Editing an antibody Fv against a Fusobacterium YopX domain protein

The target was a YopX protein domain-containing protein from Fusobacterium: MSFEVITVGIFKGSSYVITHIDDGRYNWYCGYVEVPKNHIYFEQHYDDINDIECHGGLTYSGYRFRDGAYYIGFDTNHFDSEPCNNVVFVENECLNIIDQLIKLNN

The starting binder was an antibody Fv: VH: EVQLVQSGAEVKKPGESLKISCKGSGYRFEVSFLAWVRQMPGKGLEWMGMIDSYTSGTRYSPSFQGQVTISADKSITTAYLQWSSLKASDTAMYYCARFKGSSRYVLGYWGQGTLVTVSS VL: DIVMTQTPLSSPVTLGQPASISCRSSQSLLNSDGDNMLSWLQQRPGQPPRLLIYKASRRFSGVPDRFSGSGAGTDFTLKISRVEAEDVGVYYCMQSKEFPFTFGGGTKVEIK

The predicted pose of the binder on its target:
Amino acid sequence: MSFEVITVGIFKGSSYVITHIDDGRYNWYCGYVEVPKNHIYFEQHYDDINDIECHGGLTYSGYRFRDGAYYIGFDTNHFDSEPCNNVVFVENECLNIIDQLIKLNN
Amino acid sequence: EVQLVQSGAEVKKPGESLKISCKGSGYRFEVSFLAWVRQMPGKGLEWMGMIDSYTSGTRYSPSFQGQVTISADKSITTAYLQWSSLKASDTAMYYCARFKGSSRYVLGYWGQGTLVTVSS
Amino acid sequence: DIVMTQTPLSSPVTLGQPASISCRSSQSLLNSDGDNMLSWLQQRPGQPPRLLIYKASRRFSGVPDRFSGSGAGTDFTLKISRVEAEDVGVYYCMQSKEFPFTFGGGTKVEIK
């Protein structure tokens, strides 16, 4: 299994990262969105994050990519994912997650 | 709040077609997965299948593959369960259920049920 | 298909006393992320099912803390620490580790 960082971006002050995963038979994308230190979901496990909605549900929470940065994430590794298994879809979902995080922080 | 509101009870005869609905609100229906669950009178629960509202892709339990059609119209936030030709053995309560938005494959929200009665 | 076996079939309980329900799966429900994909549902008389516990031990929002789940792999338990009148109904375990998702046969909890 291998992965590659495809996109690193910033939207409304929040960073996001998109990776591509290839396990030799299947390939998919993961989207990661940084949770700011002052956010109510900072350091929360994704199972406890009930107010963030994305395609297929959140599948990741943790520190990643740089020291002290906390991310939540999702992936396209689910049933019948071909139409959403692309960078454009995953990036739009990352931006939508950022919008949801911002809305909750106020 | 998340709500799943199902269409009303149905009384049908064998051989008739039927399409029942499940309207979602209070969440991002267009990116959600939704399941249908059958409960025959006096019996337990059976997972029938599911749909991804975004891709329209479906996954059926082998017991229901070819027996029903699951579909969705995300423009009106509604999922459907459809029979082309009902049988008396289709008499049951049918629930739609939505997966928890923060956890994959956890049925967190349920509709009120649609009773389908098929008799001669 | 993963077979889910519940015991007991019926659990008559005195109000205020504990209840314990067992669920066994024919295969491990532990997925590659380290989660046991086992849910507990409650169905009160005449009502739709509702989620109580997911991933074996996580309590869903709004579920009273008298409900708790435990277990891993193939053996799981739902406990009600002090049964109330509103807890009457049928309890189902459900696995969502692999398709098709499957349910246990149910356990009826009733007040004696």

Numbering is sequential along each chain. Binder residues carry VH or VL, and residues without a prefix belong to the target. All structures and changes in binding were computed, not measured.

The site combined loops with neighbouring helices. Its acidic residues Asp47, Asp48, Glu53, Asp75 and Glu93 faced binder arginines and lysine, while His55, His78, Phe79 and Phe89 offered rings to pack against. VH covered most of the site, with VL beside Asp47 and Asp48.

Relative to the starting design, VH G101S made the predicted interaction stronger. This CDR-H3 glycine had only grazed the target, whereas serine rested against Glu53 and hydrogen-bonded to the Asn50 backbone, and its main chain paired with that of Leu58. These bonds probably anchored the loop, and the design became the current lead.

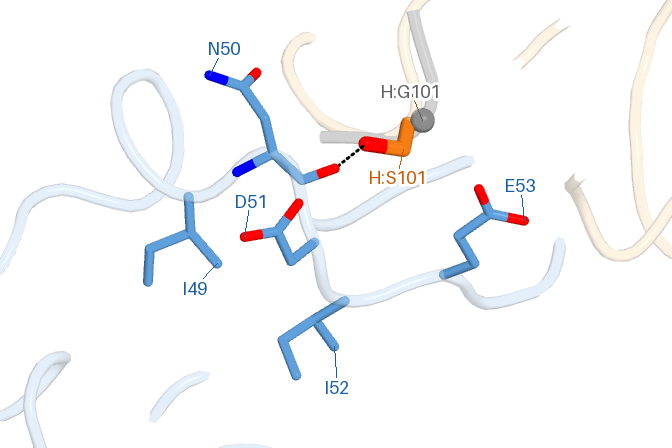
VH G101S is shown near Asn50 and Glu53, with the old side chain gray, the new one orange and target residues blue. Dashes in these pictures mark polar contacts in a single prediction; the text goes by what most predictions agree on, which may be fewer bonds.

VH R59S/R104W, compared with the current lead, was predicted to reduce affinity greatly. VH Ser59 still touched Phe79. VH Arg104, however, had formed a salt bridge with Asp75 and hydrogen bonds to the backbone of Gly56, Asp75 and Asn77, while tryptophan merely lay against Gly56. Losing that polar network was a plausible cause, though the edits were not separated.

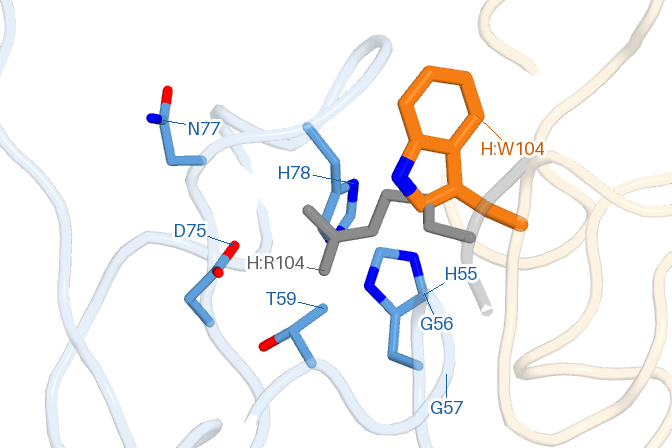
VH R104W is shown with Gly56, Asp75, Asn77 and His78.

Under VH R98Y, modelled affinity moved sharply downward. The arginine, at the base of CDR-H3, had formed a salt bridge with Glu53, which neutral tyrosine could not replace. No reliable bound structure emerged, so blaming the lost charge remained an inference.

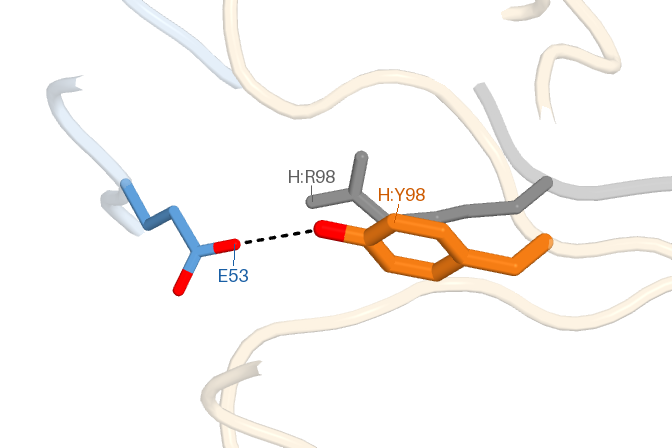
VH R98Y is shown beside Glu53.

Relative to the current lead, VH T55H made the computed interaction much weaker. This CDR-H2 threonine had hydrogen-bonded to Asp80 and nestled against Pro83. A histidine ring may have been too large there, but the complex was too uncertain to tell.

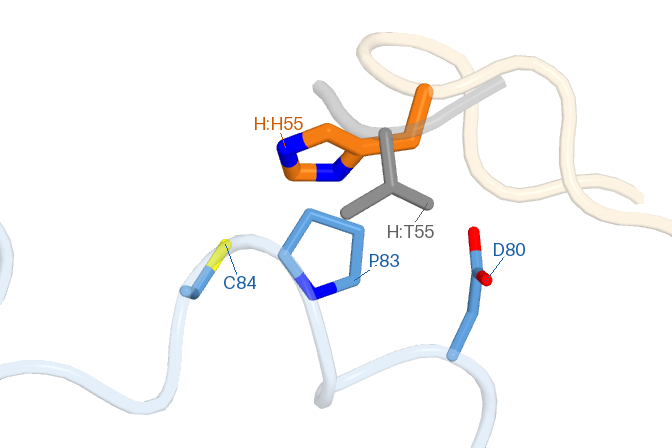
VH T55H is shown with Asp80, Pro83 and Cys84.

VH S102L was predicted to reduce affinity. Serine had hydrogen-bonded to the backbone of Tyr46 and Ile49. Leucine instead met Gly56 and His78, making a main-chain bond to the former, and VH Ser101 lost its bond to Asn50. Replacing the hydroxyl with hydrophobic bulk apparently changed how the loop sat.

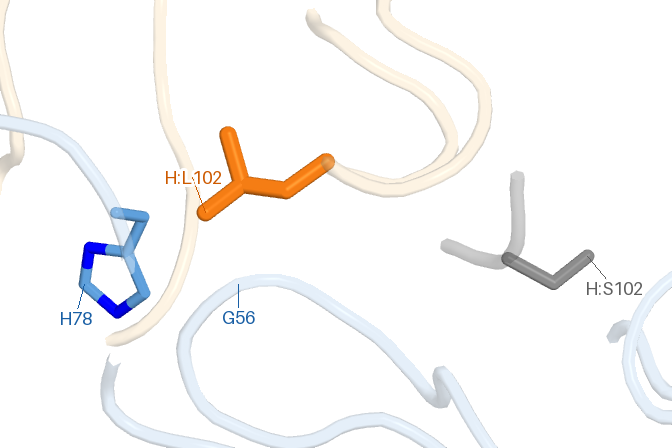
VH S102L is shown near Gly56 and His78, with the old binder overlaid on the new pose.

With VH D52M, expected affinity moved downward. The CDR-H2 aspartate had hydrogen-bonded to His55 and pressed against both it and Phe79, whereas methionine only brushed them. VH Tyr54 also lost contact with His55, suggesting that the short polar side chain had helped organize its neighbours.

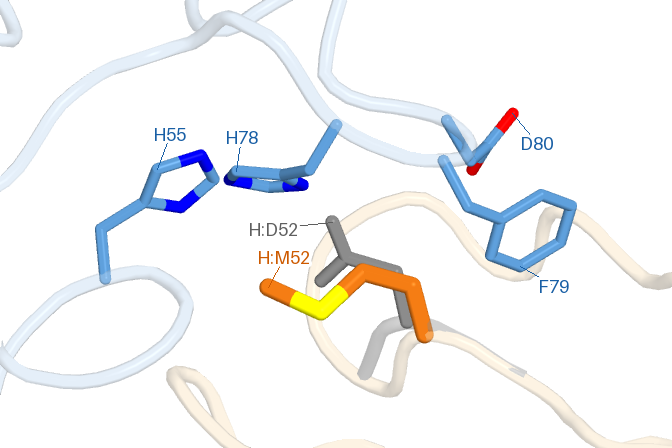
VH D52M is shown with His55, Phe79 and Asp80.

Relative to the current lead, VH S103G made the predicted interaction stronger. Serine's hydrogen bond to Asp47 gave way to a bond between the glycine and Leu58 backbones, and VH Ser102 settled against Tyr46. Glycine's flexibility probably permitted a better main-chain fit, even though VH Arg104 lost its backbone bonds to Gly56 and Asp75. The edit joined VH G101S in the current lead.

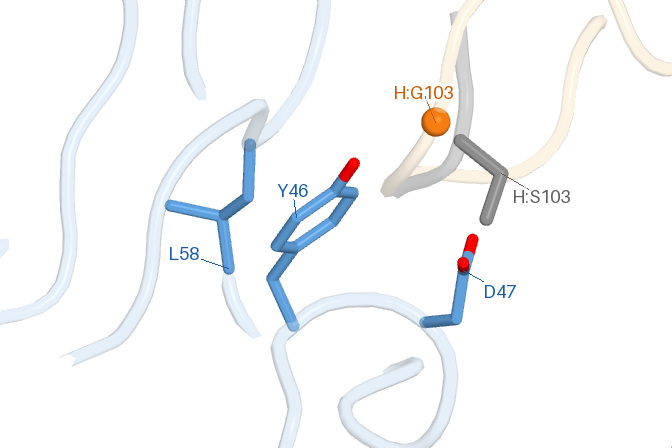
VH S103G is shown with Tyr46, Asp47 and Leu58.

VH V31H, compared with this new lead, was predicted to reduce affinity. The CDR-H1 valine had fitted against Cys54 and His55, but histidine only skimmed that surface. A compact nonpolar side chain seemed to suit it better.

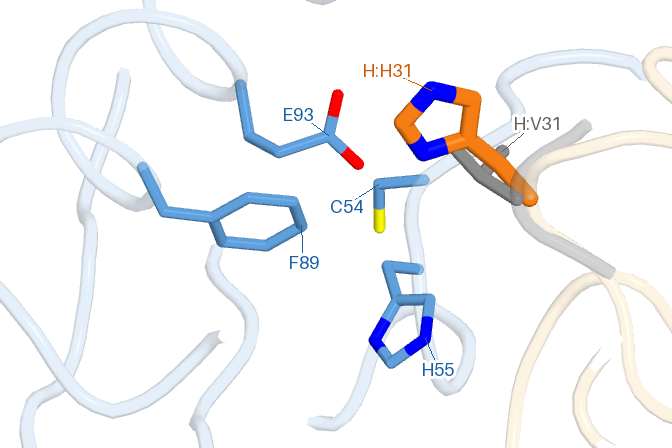
VH V31H is shown with Cys54, His55 and Glu93.

Under VH F33N, computed affinity fell steeply, and the binder could not be placed with confidence. This CDR-H1 phenylalanine had spanned His55, Gly56, His78 and Phe79. Small, polar asparagine presumably could not cover that ring-rich patch.

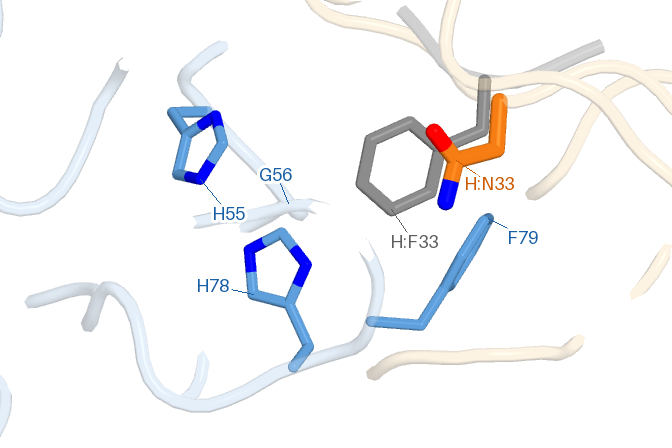
VH F33N is shown with His55, Gly56, His78 and Phe79.

Against the current lead, VH K100H made the modelled interaction weaker. Lysine had reached from CDR-H3 to the Asp47 backbone, while histidine hydrogen-bonded to Asn50 instead. VL Asp35 also came close to the like-charged Asp47, so giving up a positive charge in this acidic corner may have been costly.

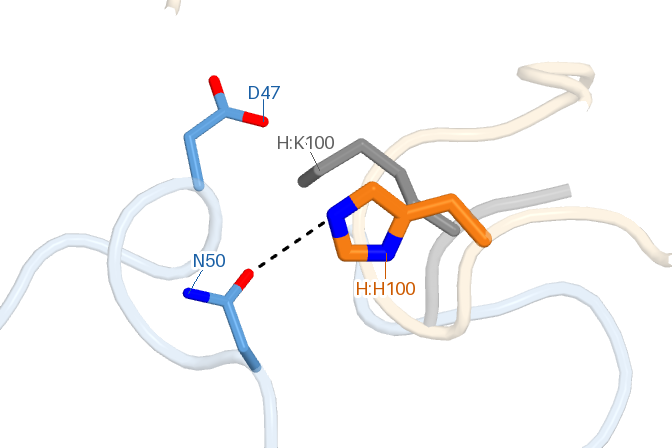
VH K100H is shown with Asp47 and Asn50.

VH Y54G was predicted to lower affinity. The CDR-H2 tyrosine had lain against His55, Cys84 and Phe89, and glycine made no lasting contact. VH Asp52 lost its hydrogen bond to His55 too, suggesting that the ring both filled space and supported that bond.

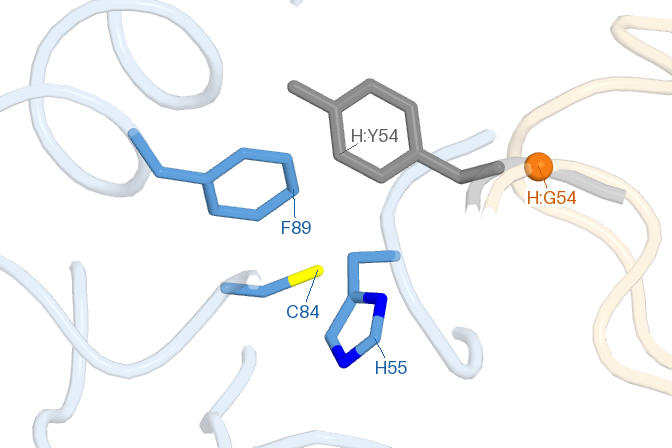
VH Y54G is shown with His55, Cys84 and Phe89.

Under VH V31Y/D52V, expected affinity moved far downward. Both original residues had touched His55. Tyrosine may have crowded it, and the valine side chain could not replace aspartate's hydrogen bond, but the design gave no dependable structure and neither edit could be singled out.

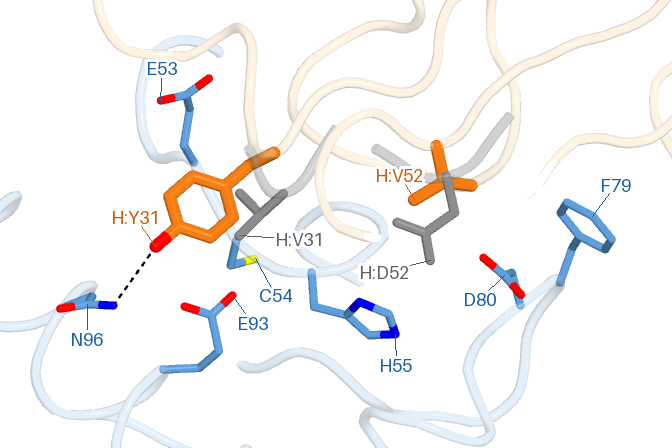
VH V31Y/D52V is shown with Cys54, His55 and Asp80.

Relative to the current lead, VH R28F/G57F made the predicted interaction much weaker. In CDR-H1, VH Arg28 had formed a salt bridge with Glu93 and hydrogen bonds to Asn96 and the Glu53 backbone. In CDR-H2, the VH Gly57 backbone had bonded to Asp80. The new binding arrangement was uncertain, leaving lost polar contacts and added bulk as possible causes.

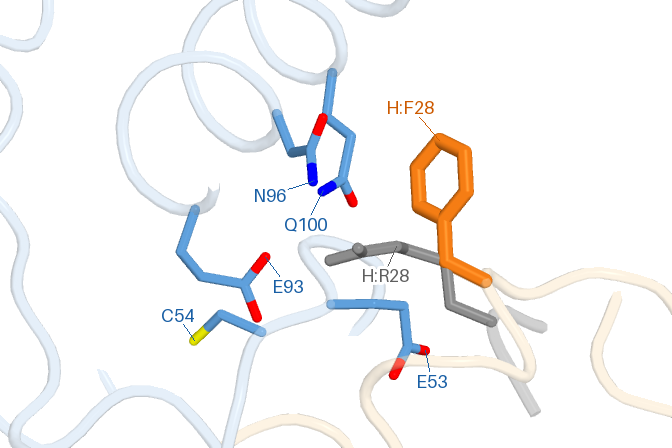
VH R28F is shown with Glu53, Glu93 and Asn96.

VH S53M/R98K, compared with the current lead, was predicted to enhance affinity. Lysine kept the salt bridge to Glu53, consistent with a need for the charge that tyrosine had lacked. VH position 53, in CDR-H2, made no stable target contact before or after. Elsewhere, VH Val31 gained contact with Glu53, while VH Phe33 lost contact with His78. These shifts did not clearly explain the gain, and both edits were carried forward.

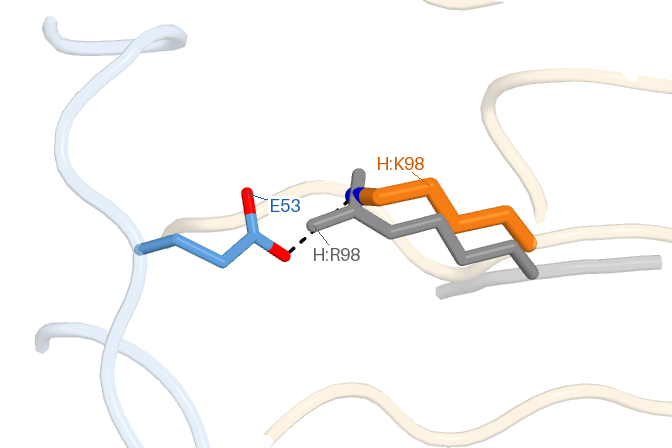
VH R98K is shown beside Glu53.

Under VH R59W/VL K55N, modelled affinity dropped far below that of the new lead. Tryptophan retained contact with Phe79 and reached Asp80, but the CDR-L2 asparagine gave up lysine's salt bridge to Asp47. VH Phe33 also lost contact with Gly56. The bulkier ring, the missing charge or both could have been responsible.

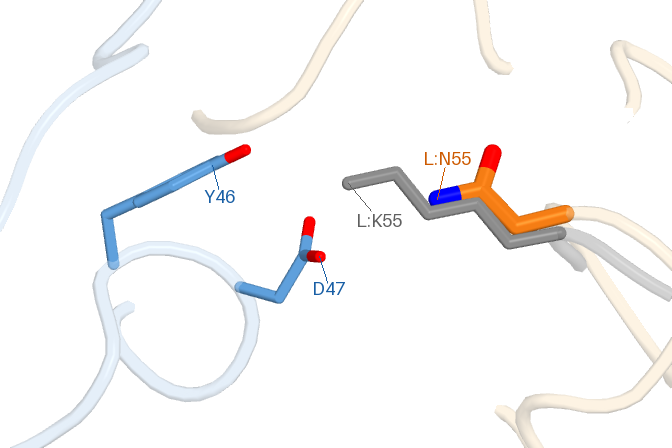
VL K55N is shown with Tyr46 and Asp47.

Relative to the current lead, VL Y54K/K55G made the predicted interaction neither clearly stronger nor weaker. VL Gly55 let go of Asp47, but the framework residue VL Lys54 kept tyrosine's bond to the Asp47 backbone and added salt bridges to Asp47 and Asp48. The relocated charge may have compensated for the lost one. Neither edit was kept.

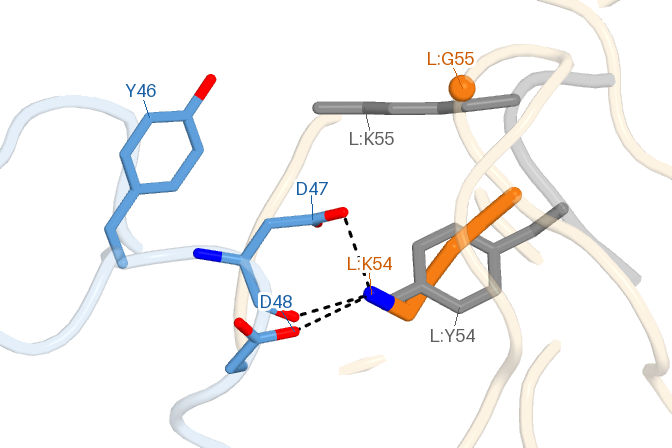
VL Y54K/K55G is shown with Tyr46, Asp47 and Asp48.

VH D52Y/R104T was predicted to reduce affinity greatly. Tyrosine preserved the hydrogen bond to His55, but VH Val31 and VH Phe33 no longer rested on that residue. Threonine retained none of arginine's contacts, including the Asp75 salt bridge. Crowding around His55 and a lost CDR-H3 anchor may both have contributed.

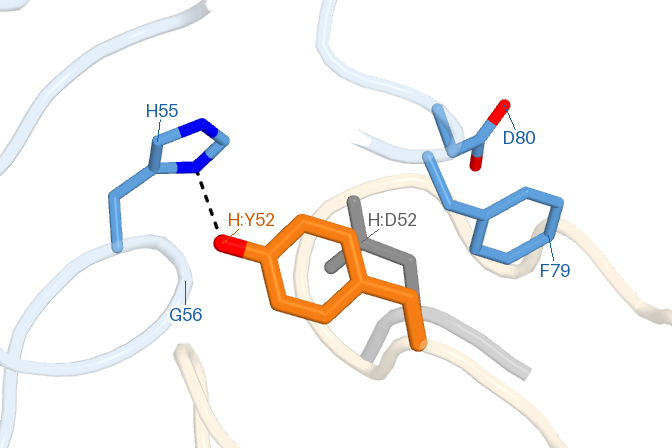
VH D52Y is shown with His55, Gly56, Phe79 and Asp80.

The best design overall carried VH S53M/R98K/G101S/S103G and had a confidently modelled interface. It was predicted to bind far better than the start, and its sequence was: VH: EVQLVQSGAEVKKPGESLKISCKGSGYRFEVSFLAWVRQMPGKGLEWMGMIDMYTSGTRYSPSFQGQVTISADKSITTAYLQWSSLKASDTAMYYCAKFKSSGRYVLGYWGQGTLVTVSS VL: DIVMTQTPLSSPVTLGQPASISCRSSQSLLNSDGDNMLSWLQQRPGQPPRLLIYKASRRFSGVPDRFSGSGAGTDFTLKISRVEAEDVGVYYCMQSKEFPFTFGGGTKVEIK

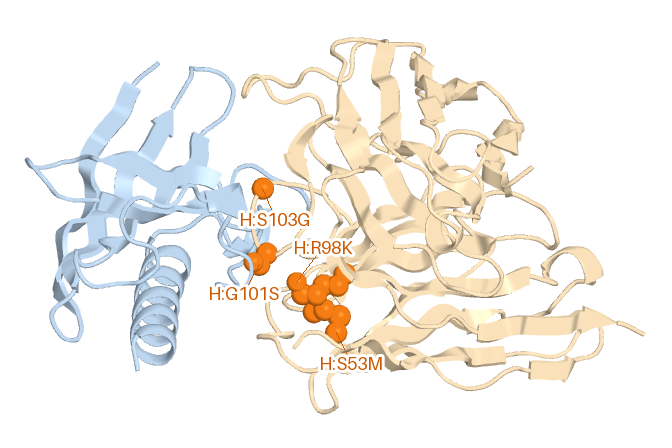
The final complex is shown with the target pale blue, the binder pale orange and the side chains changed from the start as orange spheres.

The predictions favored a binder that met the target's acids with positive charge: lysine or arginine at VH 98 for Glu53, VH Lys100 and a lysine at VL 54 or 55 near Asp47, and probably VH Arg28 for Glu93 and VH Arg104 for Asp75. The evidence for those two arginines and for VL came only from paired edits. Around His55 and Phe79, the predictions favored aromatic VH Phe33 and VH Tyr54 beside compact VH Val31, with short hydrogen-bonding side chains at VH Asp52 and VH Thr55. Along the target's exposed backbone, they favored small residues, namely serine, serine and glycine at VH 101 to 103. They argued against enlarging these compact side chains, removing the aromatic rings, or taking away a positive charge without a nearby replacement.